# Fitting a nanobody to a DUF4157 protein

Let's begin with a tyrosine. It sits on a helix of our target, a DUF4157 domain-containing protein from Orenia metallireducens, and offers a partner both an aromatic ring to lean on and a hydroxyl to hydrogen-bond with. Our binder is a nanobody of 117 residues.

The target, possibly one domain of the full protein: MQLRHVKKTAKKAGIGLKGVKVKIVRDPDLMGRDLYGYAGGNRIQLYPDAFSSRENLVKTLGHERMHIYQESIFGKPKDTTTLNKFEKAAYGSEEMWWDHYLNNKGK

The starting nanobody: QVQLQESGGGLVQAGGSLRLSCKASGISISDPDMTWYRQAPGKERELVALIIGEPVTRTVDSVKGRFTISRDNVQNTVYLEMNNLKPEDTAVYYCNAWVTETMKHYWGQGTQVTVSS

In silico complex, binder last:
């Protein structure tokens, strides 16, 4: 769980992290709680469960990267309808990030 | 000195097709999030399509299946392929680049698309 490994993973997945601050939250008490990541402003936090597989790491990074864009355009969601729309789009992107990573694996 | 220049708009009959181009200078289009917006008279500007990172493209529901966003990193140009155009697609179309490193948006001047019934 090293930041350089996170950045290499993002690059292979085509996830742009230039100017994005990534923090690895190293709290073992959070393992197994289905907590993966958070995004706010230009920041992404990665929780322990994001590192349970390469697929989860890629999907978490891509998901939170979508939120950074959404917030830049629309601001923070102000109601549940907007929140659900943002989450639907972020979840909808996850297979695209993962497929791109798989095409670049080993490179 | 970042500049975005849209082109390819015009008058087209309903059911027709157009391809919009957004040529960038002063930045590489491979780094920023690239977006197409449109604004009809008297209405708010709305997002139409976006590219985030290398693989992820999205379109809004109202144009899903009809519009496709793509980019050409060699020509430093983003495209919007518009098919099966409808009168409600009539608007000025704007290209936007959001540069995450500086948190700045760059806008083109827009290109008019008019779809006649």
């Amino acid at each position: 769980m090293q930041l350089r490994h996170v950045k290499k993973t993002a690059k292979k997945a085509g996830i742009g992290l230039k100017g994005v601050k990534v923090k690895i939250v190293r709290d073992p008490d959070l393992m197994g709680r289905d907590l993966y990541g958070y995004a706010g402003g230009n920041r992404i936090q990665l929780y322990p469960d994001a590192f349970s597989s390469r697929e989860n790491l890629v999907k978490t990074l891509g998901h939170e990267r979508m939120h950074i864009y959404q917030e830049s355009i629309f601001g923070k969601p102000k109601d549940t309808t907007t929140l659900n729309k943002f989450e639907k789009a972020a979840y909808g992107s996850e297979e695209m990030w993962w497929d791109h990573y798989l095409n670049n694996k080993g490179k | 000195q970042v500049q975005l220049q849209e082109s390819g708009g015009g008058l087209v009959q309903a059911g027709g097709s157009l391809r919009l181009s957004c040529k960038a200078s002063g930045i590489s289009i491979s780094d920023p999030d690239m977006t197409w917006y449109r604004q009809a008279p008297g209405k708010e500007r709305e997002l139409v399509a976006l590219i985030i990172g290398e693989p992820v493209t999205r379109t809004v529901d109202s144009v899903k299946g009809r519009f496709t966003i793509s980019r050409d990193n060699v020509q430093n140009t983003v495209y919007l392929e518009m098919n099966n155009l409808k009168p409600e697609d009539t608007a000025v179309y704007y290209c936007n680049a959001w540069v995450t490193e500086t948190m700045k948006h760059y806008w083109g001047q827009g290109t008019q698309v008019t779809v006649s019934s």

Numbering runs sequentially along each chain, with no antibody scheme. All structures and binding effects here are model predictions, and experiments might show otherwise.

Our tyrosine is Y69. The nanobody surrounds it with D33 and T35 from its first binding loop, CDR1, L50 and I52 from CDR2, and W98 from CDR3. CDR2 also reaches the target's helical M96 and W97, while CDR3 meets a loop at K18 and G19.

Each design makes replacements in the incumbent, the best nanobody so far, and is compared with it.

## 1. Positions 56 and 100

We change V to Y at position 56 and T to V at position 100, and computed binding goes up.

In CDR2, the tyrosine keeps valine's contacts with the target's S93, M96 and W97 and also reaches M66. A broad ring plausibly suits these methionine and tryptophan side chains. In CDR3, position 100 trades a hydrogen bond to the target's K18 backbone for contact with V20 and N42. We can't divide the credit, and both replacements enter the new incumbent.

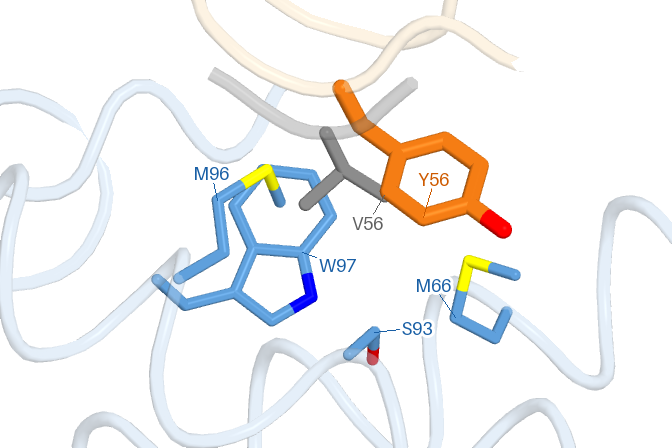
V to Y at position 56, with the old side chain gray, the new one orange, and target residues M66, S93, M96 and W97 blue. Only one of the repeated predictions is pictured each time, with dashes for its possible hydrogen bonds; a bond that most other predictions lack is treated as absent in the text.

## 2. Positions 52, 54 and 98

Next come I to V at position 52, E to N at position 54 and W to F at position 98. Together they are predicted to improve binding.

Each side chain shrinks, yet much is preserved. V52 still rests against the target's Y69, N54 retains hydrogen bonds to the G14 backbone and H100, and F98 stays on S72 while letting go of I68. The contacts offer no clear reason for the gain. All three carry forward.

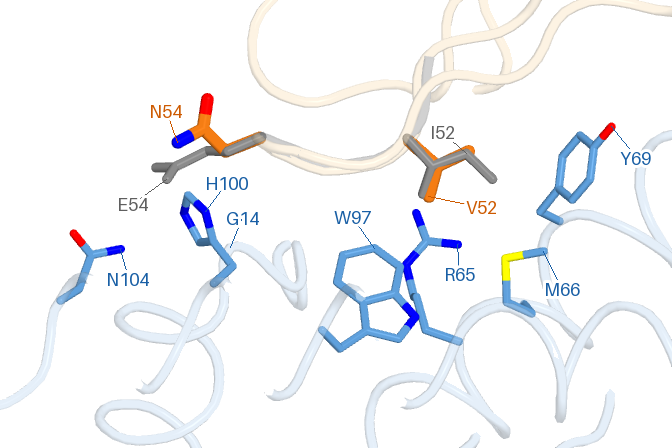
E to N at position 54 and I to V at position 52, with target residues including G14, Y69 and H100.

## 3. Positions 50, 53 and 56

Now take L to K at position 50, G to D at position 53 and Y to F at position 56. Predicted affinity falls steeply, and the model cannot place the nanobody reliably.

In the incumbent, L50 lies against the target's Y69 and G53 skims G14 and G16. Charges may be hard to accommodate in such spots, though position 56 also loses its hydroxyl. We keep the incumbent.

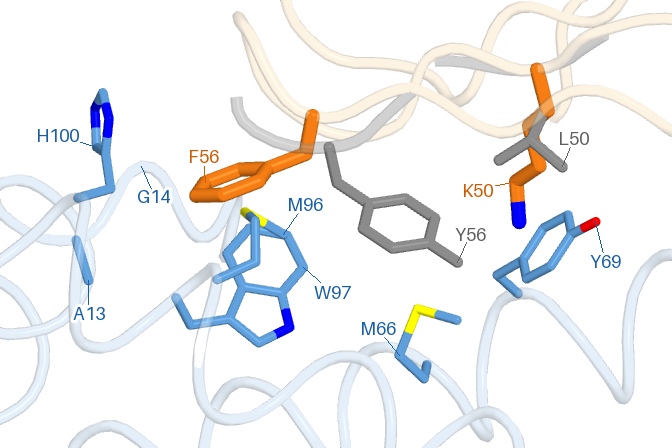
Y to F at position 56 and L to K at position 50, laid onto the earlier pose, with target residues including M66, Y69 and W97.

## 4. Position 53

G to N at position 53, on its own, is computed to be unfavorable.

Where glycine only grazed the target's loop, asparagine touches I15 and hydrogen-bonds to the G16 backbone. But its neighbor, the binder's N54, loses its backbone bond to G14. Making room for a side chain may disturb this turn, so glycine stays.

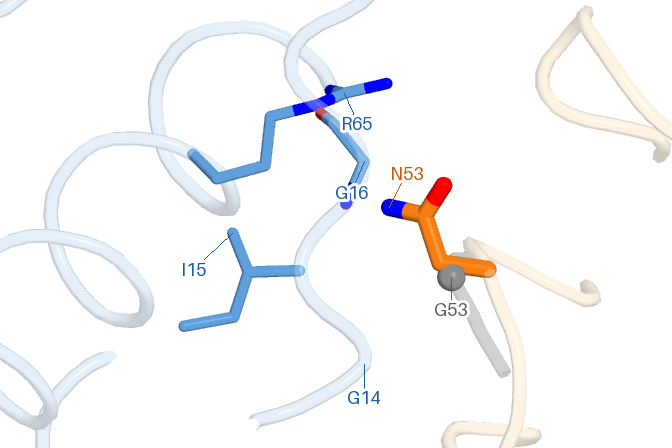
G to N at position 53, with target residues G14, I15, G16 and R65.

## 5. Positions 31, 98 and 100

With D to E at position 31, F to A at position 98 and V to D at position 100, computed binding goes down sharply. No dependable pose emerges.

The incumbent's D31 forms a salt bridge with the target's K18, F98 covers S72, and V100 nestles against G19, V20 and N42. Removing a ring and putting a charge beside the greasy V20 could each be costly, but we can't isolate a cause. None is kept.

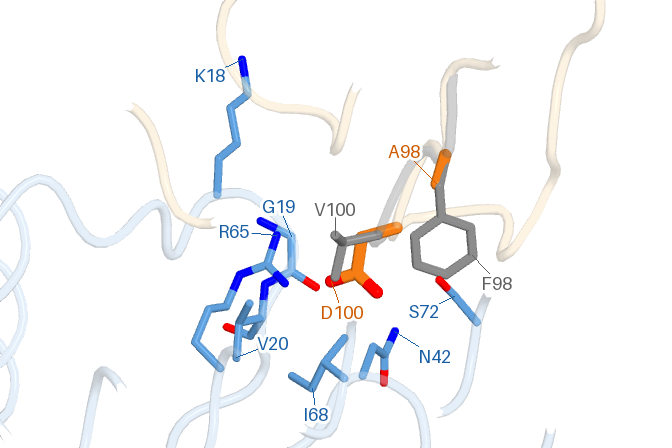
V to D at position 100 and F to A at position 98, laid onto the earlier pose, with target residues including V20, N42 and S72.

## 6. Position 101

Reversing a charge, E to K at position 101, is predicted to diminish binding.

Lysine keeps both the contact with the target's G19 and the backbone hydrogen bond to N42. Farther off, the binder's P55 slips from M96 and W97. The nearby target loop carries K18 and K21, so repulsion is a reasonable guess. Glutamate remains.

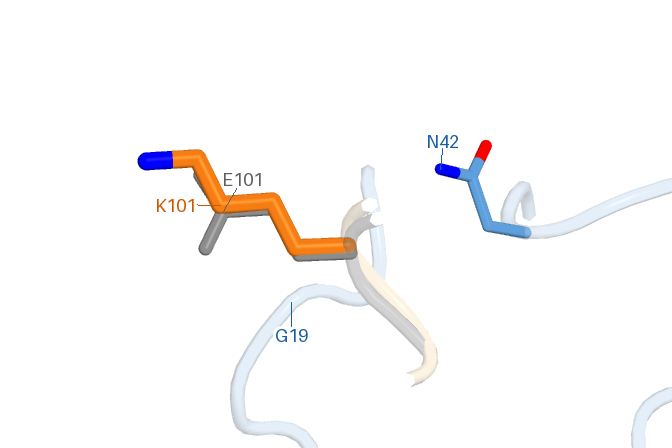
E to K at position 101, with target residues G19 and N42.

## 7. Position 56

When we change only Y to M at position 56, predicted affinity falls.

Methionine holds the target's M96 and W97 but gives up M66 and S93. The binder's P55 also loses M96 and W97, although its R58 gains a hydrogen bond to the A89 backbone. A flexible chain apparently covers this patch less well than tyrosine, which we retain.

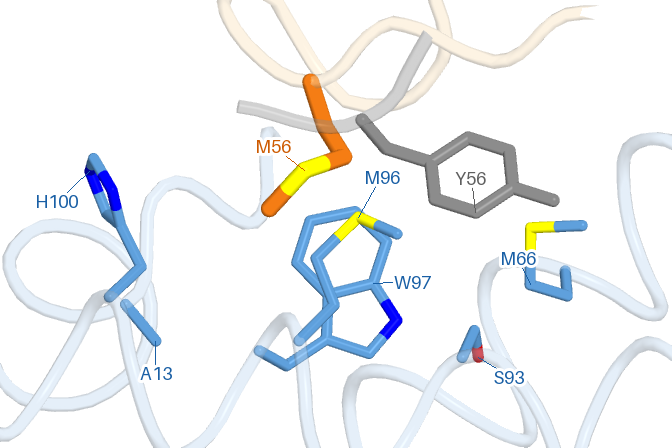
Y to M at position 56, with target residues including M66, S93, M96 and W97.

## 8. Position 55

Moving one residue along, P to V at position 55 is predicted to boost binding greatly.

Like proline, valine touches the target's G14, M96, W97 and H100. It adds a backbone-to-backbone hydrogen bond with G14, and the binder's V52 now reaches M66. Remember that proline has no backbone NH to donate. Valine supplies one while staying compact and hydrophobic, which probably explains the gain. This becomes the incumbent.

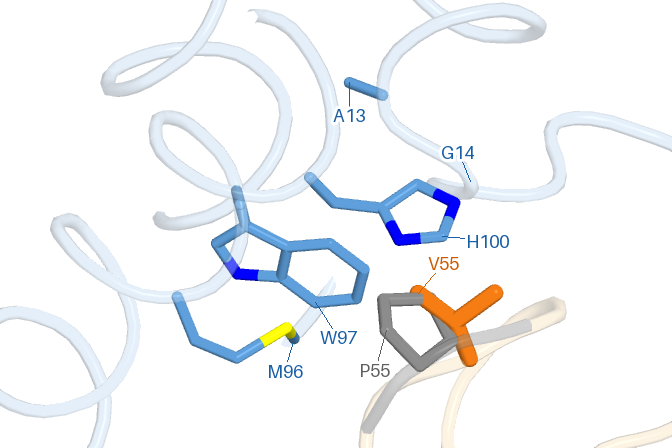
P to V at position 55, with target residues including G14, M96, W97 and H100.

## 9. Positions 31, 52 and 56

Consider D to Q at position 31, V to S at position 52 and Y to Q at position 56. The set is computed to be strongly unfavorable, leaving the binding geometry uncertain.

Glutamine cannot reproduce D31's salt bridge with the target's K18. Serine offers less nonpolar surface than V52 gave R65, M66 and Y69, and position 56 loses its ring. Any of these could contribute, and the incumbent stands.

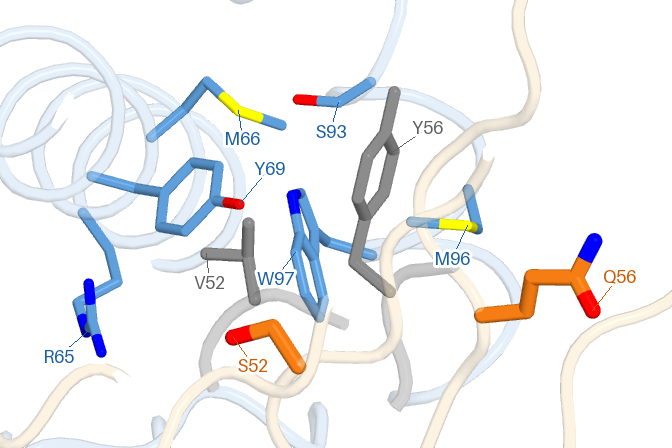
Y to Q at position 56 and V to S at position 52, with target residues including M66, Y69 and W97.

## 10. Positions 52 and 100

Here we make V to I at position 52 and V to I at position 100. Computed binding goes down a long way.

Each isoleucine keeps valine's target partners: R65, M66 and Y69 for position 52, and G19, V20 and N42 for position 100. What disappears is the hydrogen bond from the binder's T35 to Y69. The extra bulk may nudge the surfaces out of alignment, though we can't say from which position. Both valines stay.

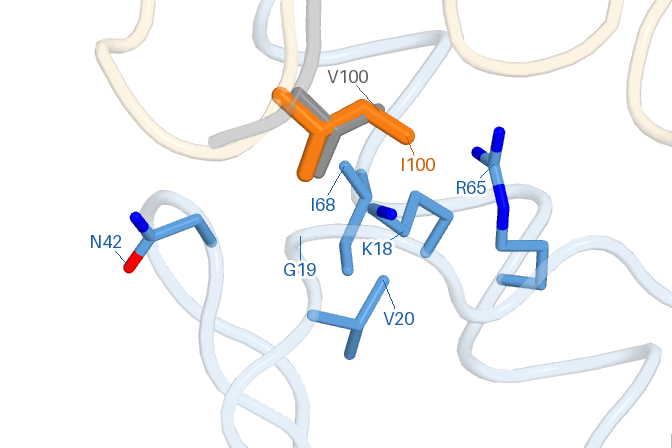
V to I at position 100, with target residues including G19, V20 and N42.

## 11. Positions 54, 56 and 105

This design combines N to Q at position 54, Y to S at position 56 and H to R at position 105. It is predicted to impair binding.

The nanobody settles in a different pose. Position 54 leaves the target's G14 and finds no stable partner, S56 merely brushes the target's L35, and position 105 swaps S72 for a salt bridge with D27. That bridge belongs to another arrangement, so it says little about our site. We stay with the incumbent.

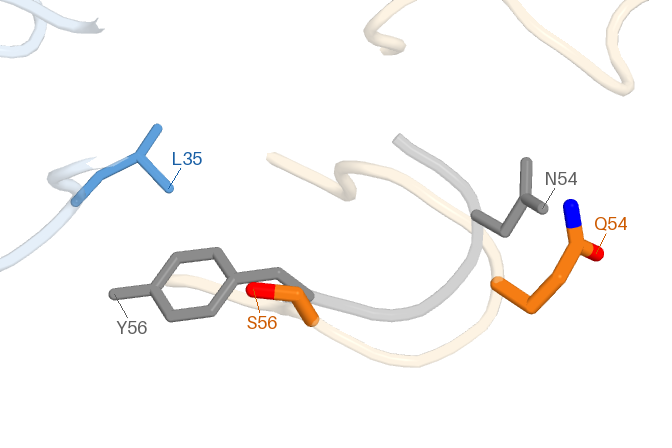
Y to S at position 56 and N to Q at position 54, with the old binder laid onto the new pose, and target residue L35.

## 12. Positions 56, 98 and 101

For Y to R at position 56, F to L at position 98 and E to D at position 101, predicted affinity falls dramatically. The model finds no convincing complex.

Y56 had covered the target's largely nonpolar M66, M96 and W97, where a charge may fit poorly. We have also removed the ring over S72 and shortened the acid near G19, so the cause is unresolved. Nothing carries forward.

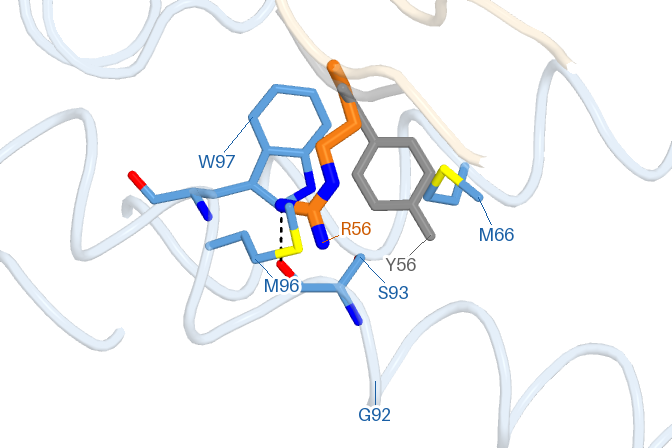
Y to R at position 56, with target residues including M66, M96 and W97.

## 13. Positions 31 and 98

Pairing D to E at position 31 with F to L at position 98 is predicted to diminish binding severely.

Glutamate still touches the target's K18, but the salt bridge is gone despite the unchanged charge. Leucine remains on S72, and the binder's M103 picks up I68 and S72. Side-chain reach at 31 may matter, or the flat ring at 98, or both. The incumbent holds.

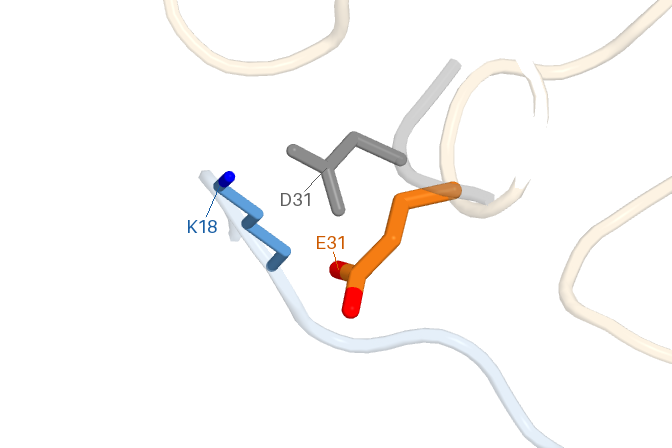
D to E at position 31, with target residue K18.

## 14. Positions 54 and 101

We try N to G at position 54 with E to D at position 101, and computed binding stays about level.

Glycine loses asparagine's backbone bond to the target's G14 and makes only glancing contact with that loop. Aspartate preserves the G19 contact and the backbone bond to N42. Either both replacements are mild or they offset each other. The incumbent is unchanged.

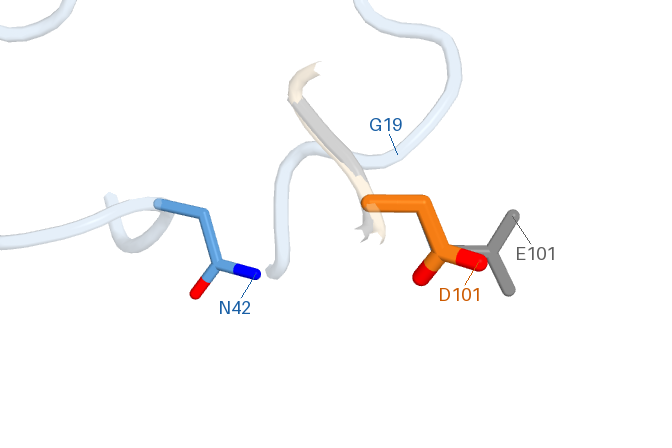
E to D at position 101, with target residues G19 and N42.

## 15. Position 100

Taken alone, V to F at position 100 is computed to be highly unfavorable.

The ring extends beyond the target's G19 and V20 to R65 and I68. Meanwhile the binder's D33 and T35 lose their hold on Y69, and E101 loses its backbone bond to N42. The larger side chain seems to gain its contacts by displacing others, so we keep valine.

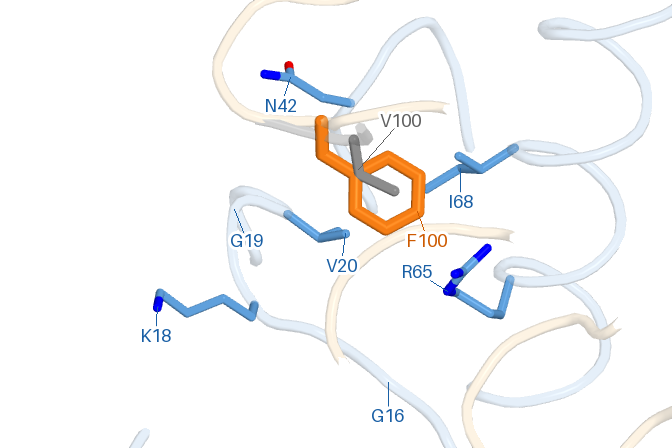
V to F at position 100, with target residues including V20, N42, R65 and I68.

## 16. Positions 33 and 56

After D to H at position 33 and Y to I at position 56, computed binding goes down drastically, with no trustworthy placement.

The incumbent's D33 touches the target's Y69 and forms a salt bridge with R65, which histidine cannot reproduce. Isoleucine lacks tyrosine's reach, but the starting nanobody found a pose with valine there. That casts suspicion on position 33 without proving it. Neither replacement is kept.

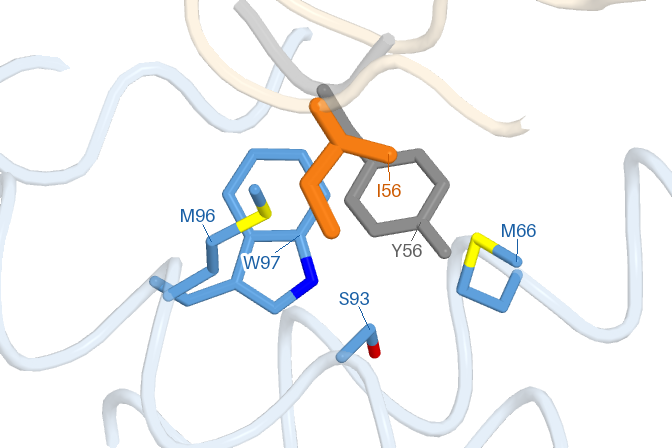
Y to I at position 56, with target residues M66, S93, M96 and W97.

## 17. Position 101

E to D at position 101, now by itself, leaves predicted affinity essentially unchanged.

Aspartate keeps the target's G19 and N42 as partners and adds a salt bridge with K21, perhaps worth little if exposed to water. This also suggests that losing the asparagine in design 14 cost little. The incumbent remains.

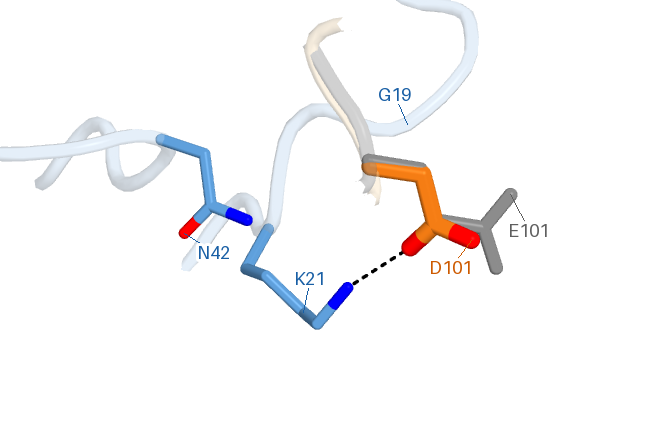
E to D at position 101, with target residues G19, K21 and N42.

## What this target wants

The best nanobody is design 8, with a confidently modelled interface and predicted binding far above the start. It carries V52, N54, V55, Y56, F98 and V100.

Its sequence: QVQLQESGGGLVQAGGSLRLSCKASGISISDPDMTWYRQAPGKERELVALIVGNVYTRTVDSVKGRFTISRDNVQNTVYLEMNNLKPEDTAVYYCNAFVVETMKHYWGQGTQVTVSS

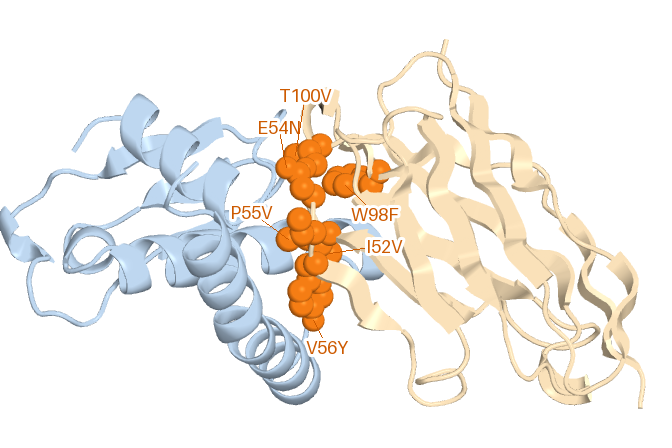
The final complex, with the target pale blue, the binder pale orange, and side chains that differ from the start as orange spheres.

The predictions favor a binder that preserves its fit around the target's Y69, with T35 hydrogen-bonding, L50 and V52 supplying nonpolar surface, and D33 pairing with the neighboring R65. D31 against the target's K18 and F98 over S72 look worth retaining too, though these residues were only ever changed in combination.

The clearest preferences are in CDR2: glycine at 53, a compact hydrophobic residue with a free backbone NH at 55 beside the target's G14, and tyrosine at 56 spanning M66, M96 and W97. Position 54 appears more forgiving. In CDR3, the predictions favor a small nonpolar side chain at 100 and either acid at 101.

They argue against proline at 55, extra bulk at 100, positive charge at 101, and, more tentatively, charged or small polar residues on the hydrophobic patches. Above all, they favor replacements that leave neighboring hydrogen bonds intact, since a new contact can come at the expense of the surrounding fit.